Designing an antibody Fv against a Pseudomonas zinc-finger protein

The target, a transcription factor zinc-finger domain-containing protein from Pseudomonas (possibly a single domain of it): MLMTLDCPRCQQGHIRPMRIISTQELIWVCEECEASWVSQNAISKNSFEDYGTVMESKGLKPLWSELEPQ

The starting Fv: VH: QVQLVESGGNVVQPGRSLRLSCTASGFNFSAFHMHWVRQAPDKGLEWVAIIYSGGSQKFYADSVKGRFTISRDNSKDTLYLQMNSLRAEDTAVYYCAKLPSRGSIYYGNHVWGQGTTVTVSS VL: DIQMTQSPSTLSASVGDRVTITCRASQSIKEFLAWYQQKPGKAPKLLIYKASNLQSGVPSRFSGSGSGTEFTLTISGLQPDDFATYYCQQRADIYTFGQGTKVEIK

Co-folded model of the target and the binder:
């Protein structure tokens, strides 16, 4: 059972703790707006990165099929 | 009340250009990726383009690459589609939409506009 | 691009019938498939997401099944409100819709 974290950026989605399959890195991503953070403690309204941008900087497709739930 | 309203559809000759607009209200537009989806007369739906919430990342269907440009102005809560070198096969109703994340197992909210009609004929 | 093929293209049915619409993907899309309903002059409405999950507010007579490359939308006990066109949509890689299935009154 996943714990629900409300997204502080969009105030609509839940933040999902995920693992990037190819790199094994952890990432926290909002299901609605795709704001992302490197850790749960980093989650804030003002210091997020866009999930798609993060993945492209790693040479990866900006798709959720690249993620697995943590 | 959540709403998307498209405008700018018109009748034009092949080779001409049009710019579509979509005004959002009732939600935090700047936080979300936005899409264009079109539907030719008596045909199915065709996804056209996505622009990310930050406005820098854009992806297009092969059928429109190099001719169409998606853009947004987050200060005006407005999405745009610049359509150049229009062809008869671009004739369609164009919808702007907020769609769920790509490849996600999680449900996201869907919002669709009413559509604006583009007719390309000689 | 991932191609989505629906069958049948058109289906004639009566109120009360059980109808089945299929959608086939050109490669595995796992469960990343949605079903939409569209009535003339209206925007599409989401019915089913993640192949089998019913969207809030959608009648329970709608159900979806499948995974991988083959998917089914079933309407049990067709109602007058259900005469419409139905689309599947993959969202495993970008978005692609099937060509649609029109459900008409017999």
């Amino acid at each position: 059972m996943l714990m629900t974290l409300d997204c502080p950026r969009c105030q609509q989605g839940h933040i999902r703790p995920m693992r990037i399959i190819s790199t094994q890195e952890l990432i926290w991503v909002c299901e609605e707006c795709e704001a992302s953070w490197v850790s749960q403690n980093a989650i804030s309204k003002n210091s997020f990165e866009d999930y798609g941008t993060v993945m492209e900087s790693k040479g990866l497709k900006p798709l959720w099929s690249e993620l697995e739930p943590q | 009340q959540v709403q998307l309203v498209e405008s700018g559809g018109n009748v034009v000759q092949p080779g001409r250009s049009l710019r579509l607009s979509c005004t959002a209200s009732g939600f935090n537009f700047s936080a979300f990726h936005m899409h264009w989806v079109r539907q030719a007369p008596d045909k199915g739906l065709e996804w056209v383009a996505i622009i990310y919430s930050g406005g820098s990342q854009k992806f297009y269907a092969d059928s429109v690459k190099g001719r169409f440009t998606i853009s947004r102005d987050n200060s005006k809560d407005t999405l745009y589609l610049q359509m150049n070198s229009l062809r008869a096969e671009d004739t369609a109703v164009y919808y702007c939409a907020k769609l769920p994340s790509r490849g996600s197992i999680y449900y996201g909210n869907h919002v669709w506009g009413q559509g604006t009609t583009v007719t390309v004929s000689s | 691009d991932i191609q989505m093929t629906q069958s049948p293209s058109t289906l004639s049915a009566s109120v009360g019938d059980r109808v089945t619409i299929t959608c086939r993907a050109s490669q595995s899309i796992k469960e990343f498939l949605a079903w939409y309903q569209q009535k003339p002059g209206k925007a599409p409405k989401l019915l089913i997401y993640k192949a089998s999950n019913l969207q809030s507010g959608v009648p329970s007579r709608f159900s979806g099944s499948g995974s991988g490359t083959e998917f089914t939308l079933t309407i049990s006990g067709l109602q007058p409100d259900d005469f419409a066109t139905y689309y599947c949509q993959q969202r495993a890689d970008i978005y692609t819709f099937g060509q649609g299935t029109k459900v008409e009154i017999k």

The site includes loops around Arg9, Glu32 and Pro62, a helical stretch from Gly52 to Glu56, and nearby Glu34 and Trp64. Numbering runs sequentially along each chain. Antibody residues are marked VH or VL, and unmarked residues are the target's. Every structure and binding effect here is computed rather than measured. Each round is compared with the current lead, initially the starting Fv.

What happens on changing VH histidine 33 to alanine and VH glycine 103 to leucine? The histidine hydrogen-bonds to Glu34, while the glycine grazes Trp64 and Ser65.

Result: The pair is expected to hurt, and no reliable pose emerges. Losing the Glu34 bond or crowding the loop could be responsible.

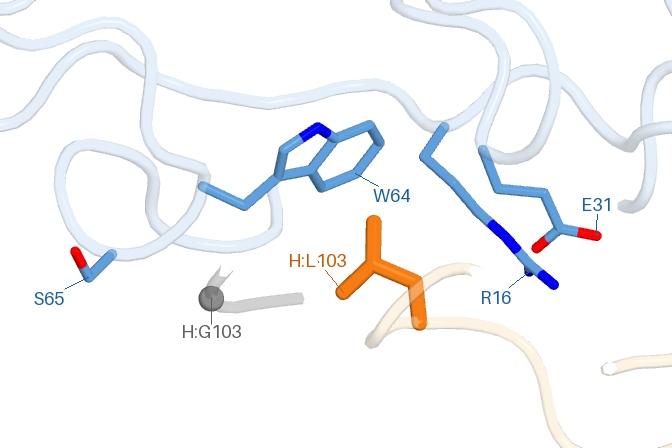
VH glycine 103 to leucine, overlaid near Trp64 and Ser65, with the old side chain gray, the new one orange and target residues blue. Dashes in these pictures mark polar contacts in a single prediction; the discussion ignores those that don't recur across predictions.

How does VH glutamine 57 to leucine fare? This CDR-H2 glutamine hydrogen-bonds to Thr53 and Glu56.

Result: Predicted affinity increases, and the variant becomes the current lead. Leucine packs against Gly52, Glu56 and Pro62, although VH Tyr52 loses touch with Asp50. Covering this surface is probably worth more than exposed hydrogen bonds, for which water competes.

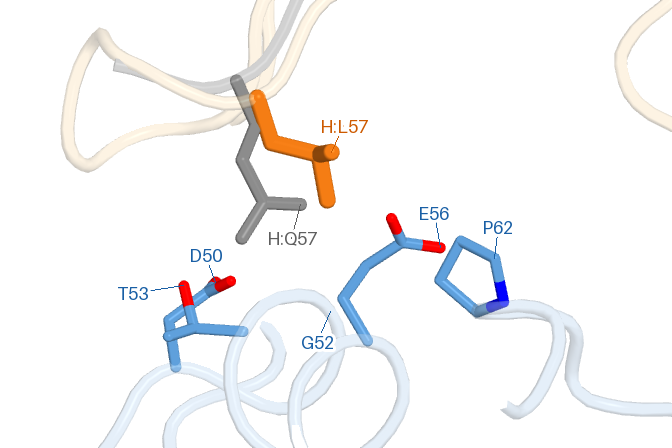
VH glutamine 57 to leucine, with Gly52, Thr53, Glu56 and Pro62.

What about VH serine 53 to lysine with VH arginine 102 to asparagine? The serine hydrogen-bonds to Arg9, and the arginine bonds to the Pro62 backbone and rests on Leu63.

Result: The variant comes out far behind in the prediction, with its placement uncertain. Lysine may be repelled by Arg9, and asparagine may be too short to cover Leu63.

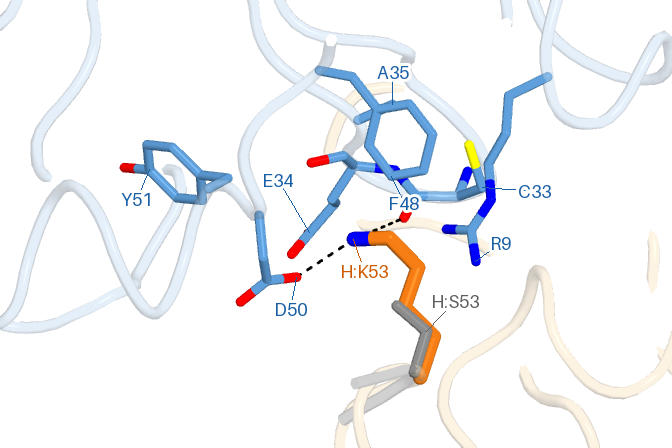
VH serine 53 to lysine, with Arg9, Glu34 and Asp50.

What follows from VH serine 30 to methionine and VH alanine 31 to glutamate? Both CDR-H1 residues hydrogen-bond to Arg9 through backbone atoms, and the alanine lies against Arg9 and Cys10.

Result: Predicted affinity decreases sharply, and the complex cannot be modelled with confidence. Glutamate might seem a match for Arg9, but burying a charge against Cys10 could be costly. The methionine's share is unknown.

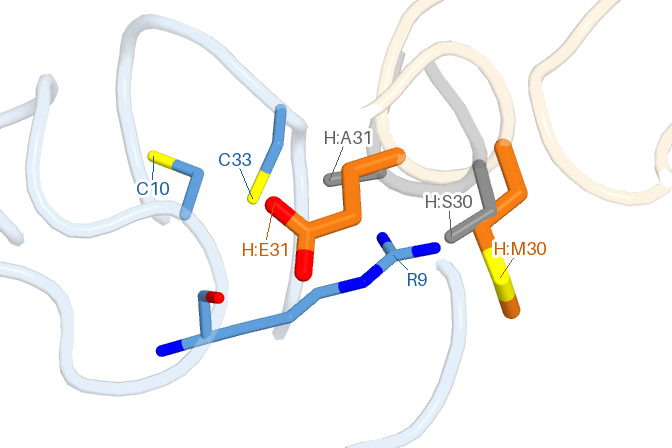
VH serine 30 to methionine and alanine 31 to glutamate, with Arg9, Cys10 and Cys33.

What does VH tyrosine 52 to glycine do? The tyrosine sits on Gly52 and hydrogen-bonds to the Pro62 backbone.

Result: This substitution alone is expected to hurt badly, leaving no dependable pose. Removing the whole side chain probably opens a gap and loosens CDR-H2.

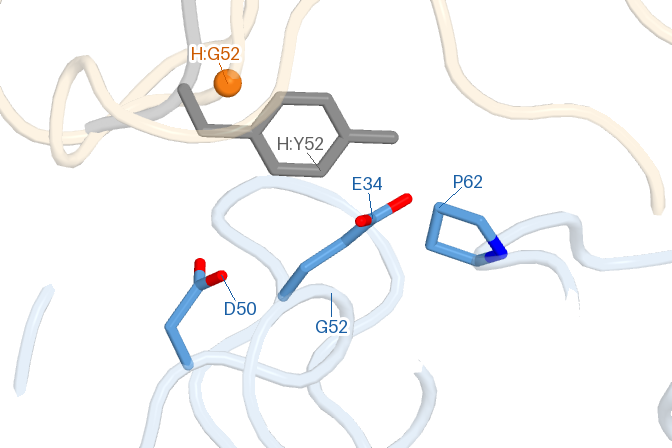
VH tyrosine 52 to glycine, with Asp50, Gly52 and Pro62.

How do VH phenylalanine 27 to isoleucine, arginine 102 to lysine and glycine 103 to histidine work together? The phenylalanine skims Gln12, the arginine contacts Pro62 and Leu63, and the glycine brushes Trp64.

Result: The trio falls far behind in the prediction, and its docking is unresolved. Glycine may allow a bend in CDR-H3 that larger residues resist, though any of the three substitutions could be responsible.

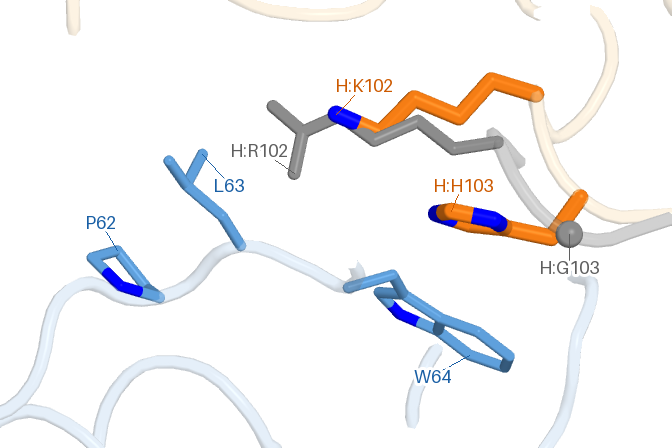
VH arginine 102 to lysine and glycine 103 to histidine, with Pro62, Leu63 and Trp64.

What comes of VH histidine 33 to alanine alongside VH leucine 57 to arginine? The histidine bonds to Glu34, and the leucine covers Gly52, Glu56 and Pro62.

Result: Predicted affinity drops steeply, with no trustworthy pose. Any attraction between arginine and Glu56 seems insufficient to offset the lost histidine bond and leucine packing.

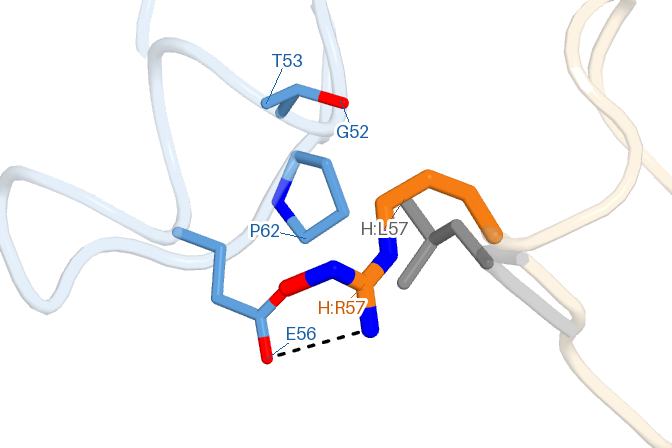
VH leucine 57 to arginine, with Gly52, Thr53, Glu56 and Pro62.

What about VH tyrosine 52 to asparagine with VH arginine 102 to methionine? Both old side chains hydrogen-bond to the Pro62 backbone, and they pack on Gly52 and Leu63 respectively.

Result: The pair comes out ahead in the prediction and becomes the current lead. Asparagine hydrogen-bonds to Asp50, while methionine only brushes Trp64. VL Phe32 now meets Trp64 and VL Ala92 gains a backbone bond to Ser65, though VH Asn28 loses its bond to Arg9. Unlike glycine, asparagine offers a replacement contact, and closer VL engagement may also contribute. Neither substitution can be credited alone.

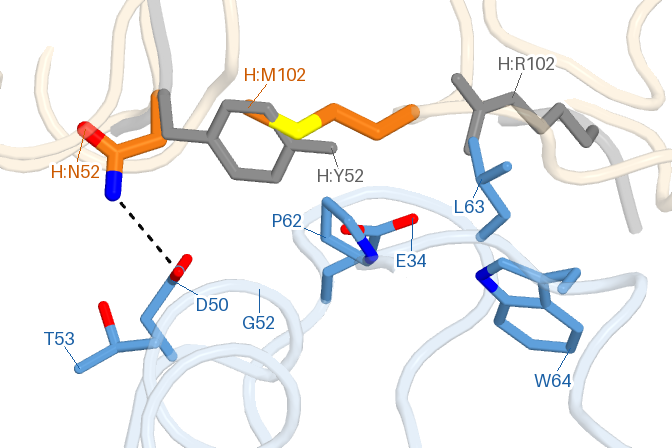
VH tyrosine 52 to asparagine and arginine 102 to methionine, with Asp50, Pro62, Leu63 and Trp64.

What is the effect of VH glycine 54 to threonine? The glycine has no lasting contact with the target.

Result: Predicted affinity is essentially unchanged, so the current lead stays. Threonine finds no partner either, which probably explains the tolerance. Elsewhere, VH Tyr106 gains packing on Met18 and VH Asn52 loses its packing on Asp50.

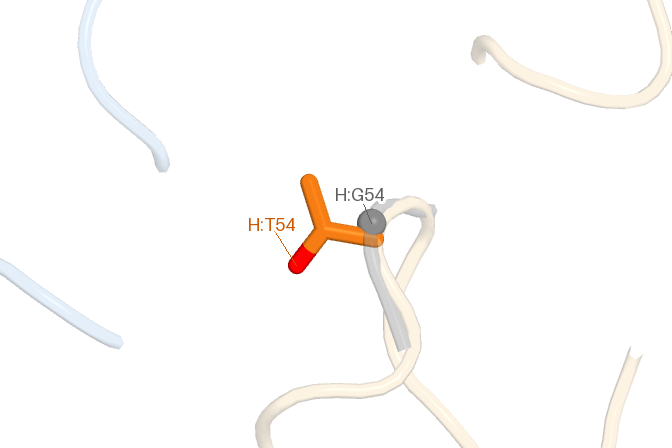
VH glycine 54 to threonine, with no target residue near enough to draw.

And VH phenylalanine 59 to glycine? The ring lies against Pro62.

Result: The substitution is expected to hurt. Glycine makes no stable contact, suggesting that the aromatic face against proline is useful packing.

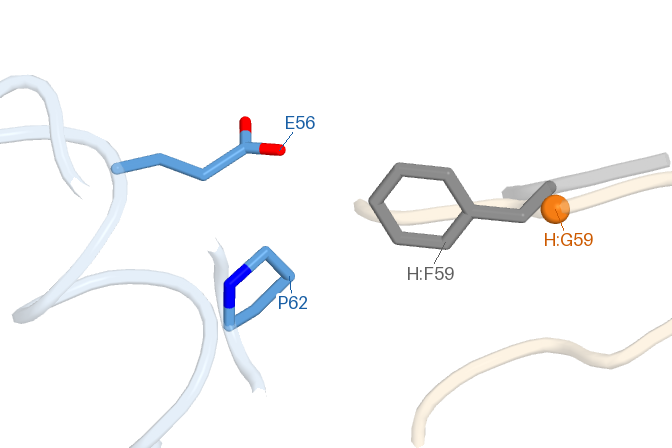
VH phenylalanine 59 to glycine, with Glu56 and Pro62.

How do VH asparagine 28 to lysine and VH tyrosine 107 to leucine fare? The old residues lightly touch Arg9 and Glu32 respectively.

Result: The variant comes out level in the prediction and is not kept. Lysine bonds to the Arg9 backbone, and leucine skims Glu31 and Glu32. VH Met102 adds packing on Pro62, and VH Tyr106 on Arg16 and Glu31. These extra contacts bring no clear predicted gain.

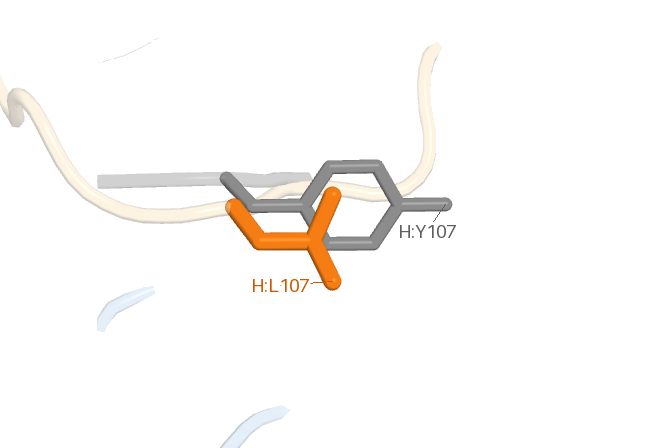
VH tyrosine 107 to leucine, with no target residue near enough to draw.

What of VH phenylalanine 59 to tyrosine with VH tyrosine 107 to aspartate? The first packs on Pro62, and the second grazes Glu32.

Result: The pair is expected to make little difference, and the current lead stands. Tyrosine keeps the Pro62 packing and adds a hydrogen bond to Glu56. Aspartate hardly reaches Glu31 and Glu32. Retaining the ring may be what matters, although opposing effects could cancel.

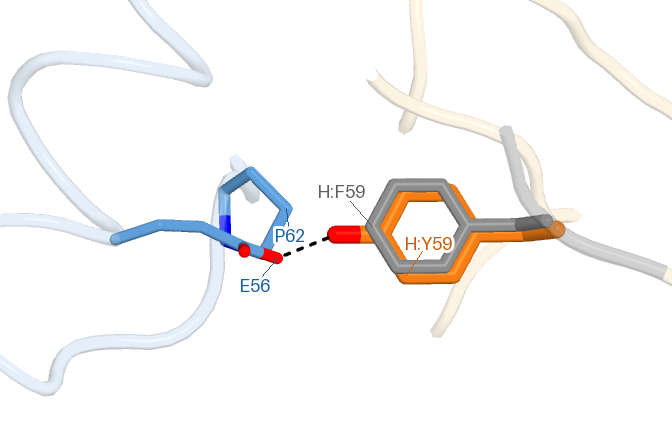
VH phenylalanine 59 to tyrosine, with Glu56 and Pro62.

What happens with VH phenylalanine 32 to leucine? This CDR-H1 ring nestles among Cys10, Gln12, Glu32 and Cys33.

Result: Predicted affinity decreases. Leucine reaches only Glu32 and Cys33, and VH Ala31 loses its backbone bond to Arg9. The broader ring probably bridges the target's loops and steadies its neighbor.

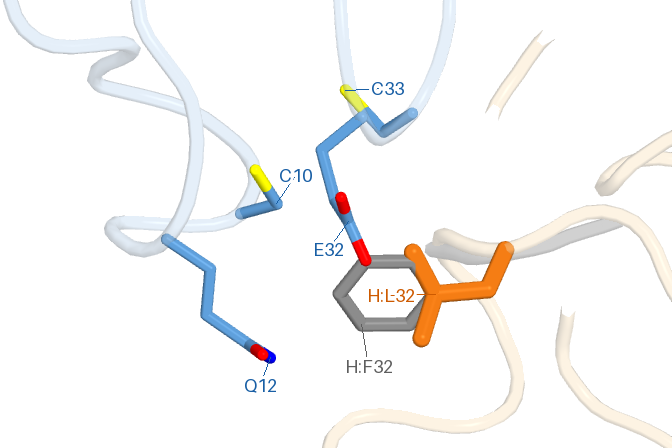
VH phenylalanine 32 to leucine, with Cys10, Gln12, Glu32 and Cys33.

What does VH serine 104 to phenylalanine bring? The CDR-H3 serine makes only glancing contact with Glu31.

Result: It comes out behind in the prediction. The ring does pack against Met18 and Pro69, so the contacts do not explain the loss.

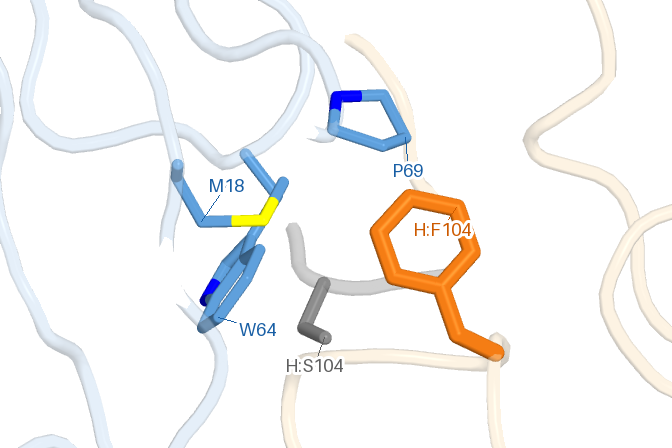
VH serine 104 to phenylalanine, overlaid near Met18, Trp64 and Pro69.

How about VH leucine 57 to glutamate with VL alanine 92 to glutamine? The leucine rests on Gly52 and Glu56, and the alanine has a backbone hydrogen bond to Ser65.

Result: The combination is expected to hurt considerably, and the binding arrangement becomes uncertain. Glutamate beside Glu56 plausibly swaps packing for repulsion, though the VL substitution may contribute.

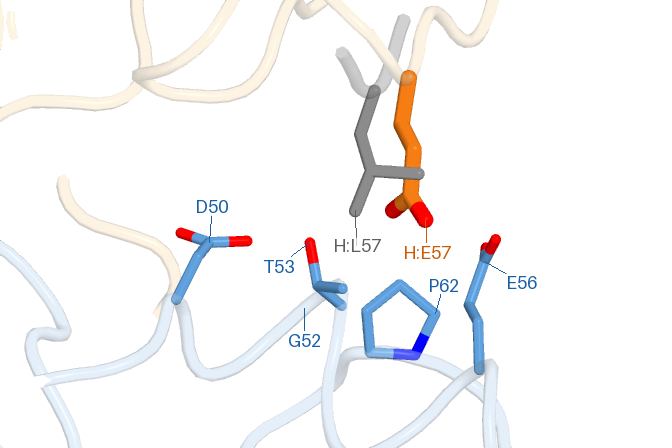
VH leucine 57 to glutamate, with Asp50, Gly52, Glu56 and Pro62.

What follows from VH serine 30 to tyrosine, alanine 31 to threonine and serine 53 to glutamate? All three contact Arg9, the first faintly and the others through hydrogen bonds. The alanine also touches Cys10.

Result: Predicted affinity decreases greatly. Tyrosine remains marginal, threonine packs only on Arg9, and both hydrogen bonds disappear. Glutamate lies against Arg9 but also near the like-charged Asp50, which loses its packing with VH Asn52. Repulsion and the lost bonds probably outweigh new VH Tyr106 packing on Arg16 and Glu31.

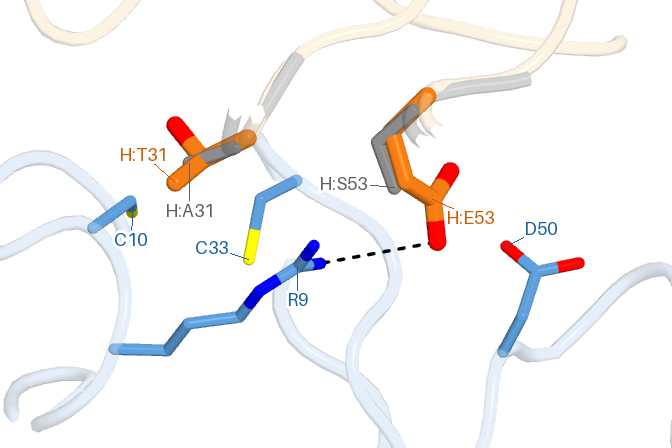
VH alanine 31 to threonine and serine 53 to glutamate, with Arg9, Cys10 and Asp50.

What comes of VH alanine 31 to valine, asparagine 52 to tyrosine and isoleucine 105 to tyrosine? The alanine contacts Arg9 and Cys10, the asparagine bonds to Asp50, and the isoleucine has no steady partner.

Result: Together they are expected to help, and all three enter the current lead. Valine keeps the Arg9 backbone bond and extends the packing to Cys33. The restored VH Tyr52 trades Asp50 for Gly52. VH Tyr105 lies against Met18 and Pro69 and hydrogen-bonds to the Leu67 backbone. A snugger, wider interface is a likely reason, but the individual contributions are unknown.

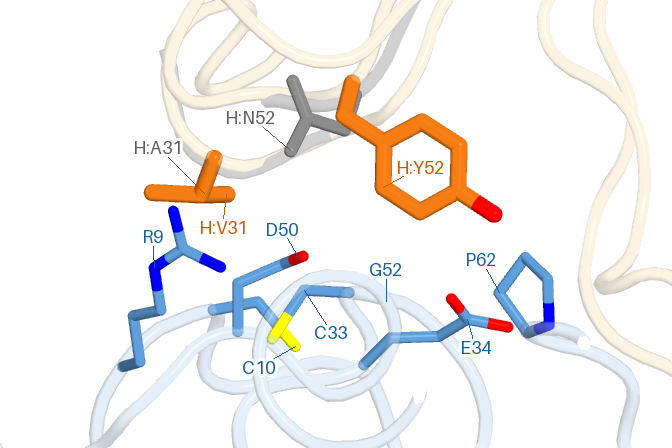
VH alanine 31 to valine and asparagine 52 to tyrosine, with Arg9, Cys33, Asp50 and Gly52.

How do VH phenylalanine 27 to tyrosine, valine 31 to phenylalanine and phenylalanine 59 to arginine fare? The first brushes Gln12, the valine contacts Arg9, Cys10 and Cys33, and the third packs on Pro62.

Result: The variant lands far behind in the prediction. Tyrosine has no steady contact, and the new phenylalanine misses Cys33. Arginine keeps Pro62 and forms a salt bridge with Glu56, but the bridge from VH Lys98 to Glu32 is lost. Extra bulk in CDR-H1 may shift the fit.

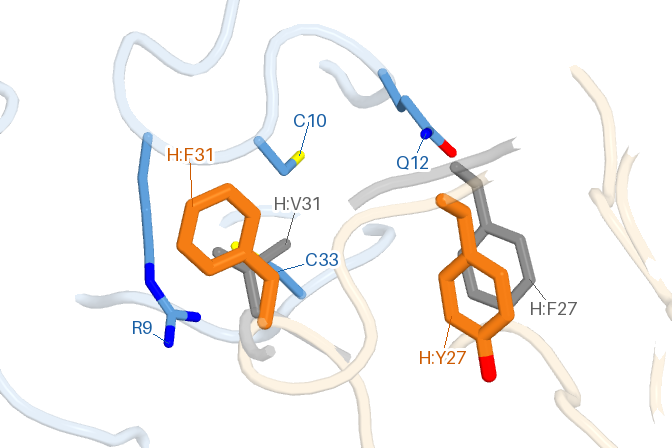
VH valine 31 to phenylalanine and phenylalanine 27 to tyrosine, with Arg9, Cys10, Gln12 and Cys33.

The best design overall comes from round 17 and differs from the start by VH Val31, Leu57, Met102 and Tyr105. It comes out far ahead of the starting Fv in the prediction, with a confidently modelled interface.

Its sequence: VH: QVQLVESGGNVVQPGRSLRLSCTASGFNFSVFHMHWVRQAPDKGLEWVAIIYSGGSLKFYADSVKGRFTISRDNSKDTLYLQMNSLRAEDTAVYYCAKLPSMGSYYYGNHVWGQGTTVTVSS VL: DIQMTQSPSTLSASVGDRVTITCRASQSIKEFLAWYQQKPGKAPKLLIYKASNLQSGVPSRFSGSGSGTEFTLTISGLQPDDFATYYCQQRADIYTFGQGTKVEIK

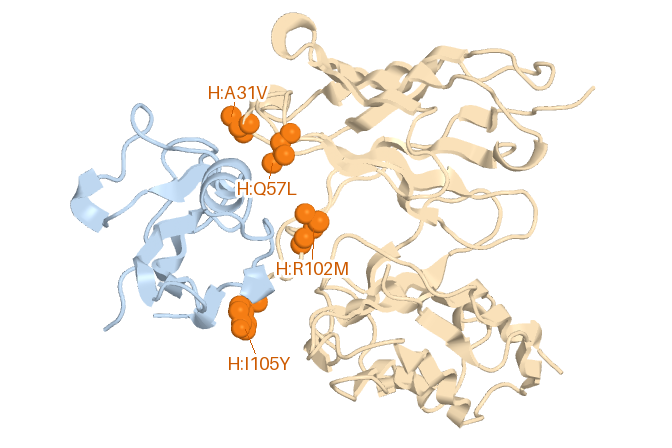
The final complex, with the target pale blue, the binder pale orange and side chains that differ from the start as orange spheres.

What does this target want from a binder? Around Arg9, Cys10 and Cys33, the predictions favor a small nonpolar residue at VH 31, an aromatic ring at VH 32 and a serine at VH 53 to bond with Arg9. The acidic loop and adjoining strand are met by polar partners: VH His33 and Ser101 for Glu34, and VH Lys98 for Glu32. These persist in the best design, though none is tested alone.

Across Gly52, Glu56 and Pro62, the predictions favor packing, with leucine at VH 57, a ring at VH 59, and tyrosine or possibly asparagine at VH 52. In the best model, VH Met102 covers Leu63 and pairs backbone to backbone with Trp64, VH Tyr106 packs on Trp64, and VH Tyr105 reaches Met18 and Pro69. VL Phe32 rests on Ser65, and VL Asp93 forms a salt bridge with Lys61.

The predictions argue against glycine at VH 52 or 59, leucine at VH 32 and phenylalanine at VH 104. Charges at VH 31, 53 or 57 and bulk at VH 103 also look unfavorable, although that evidence comes only from combined substitutions.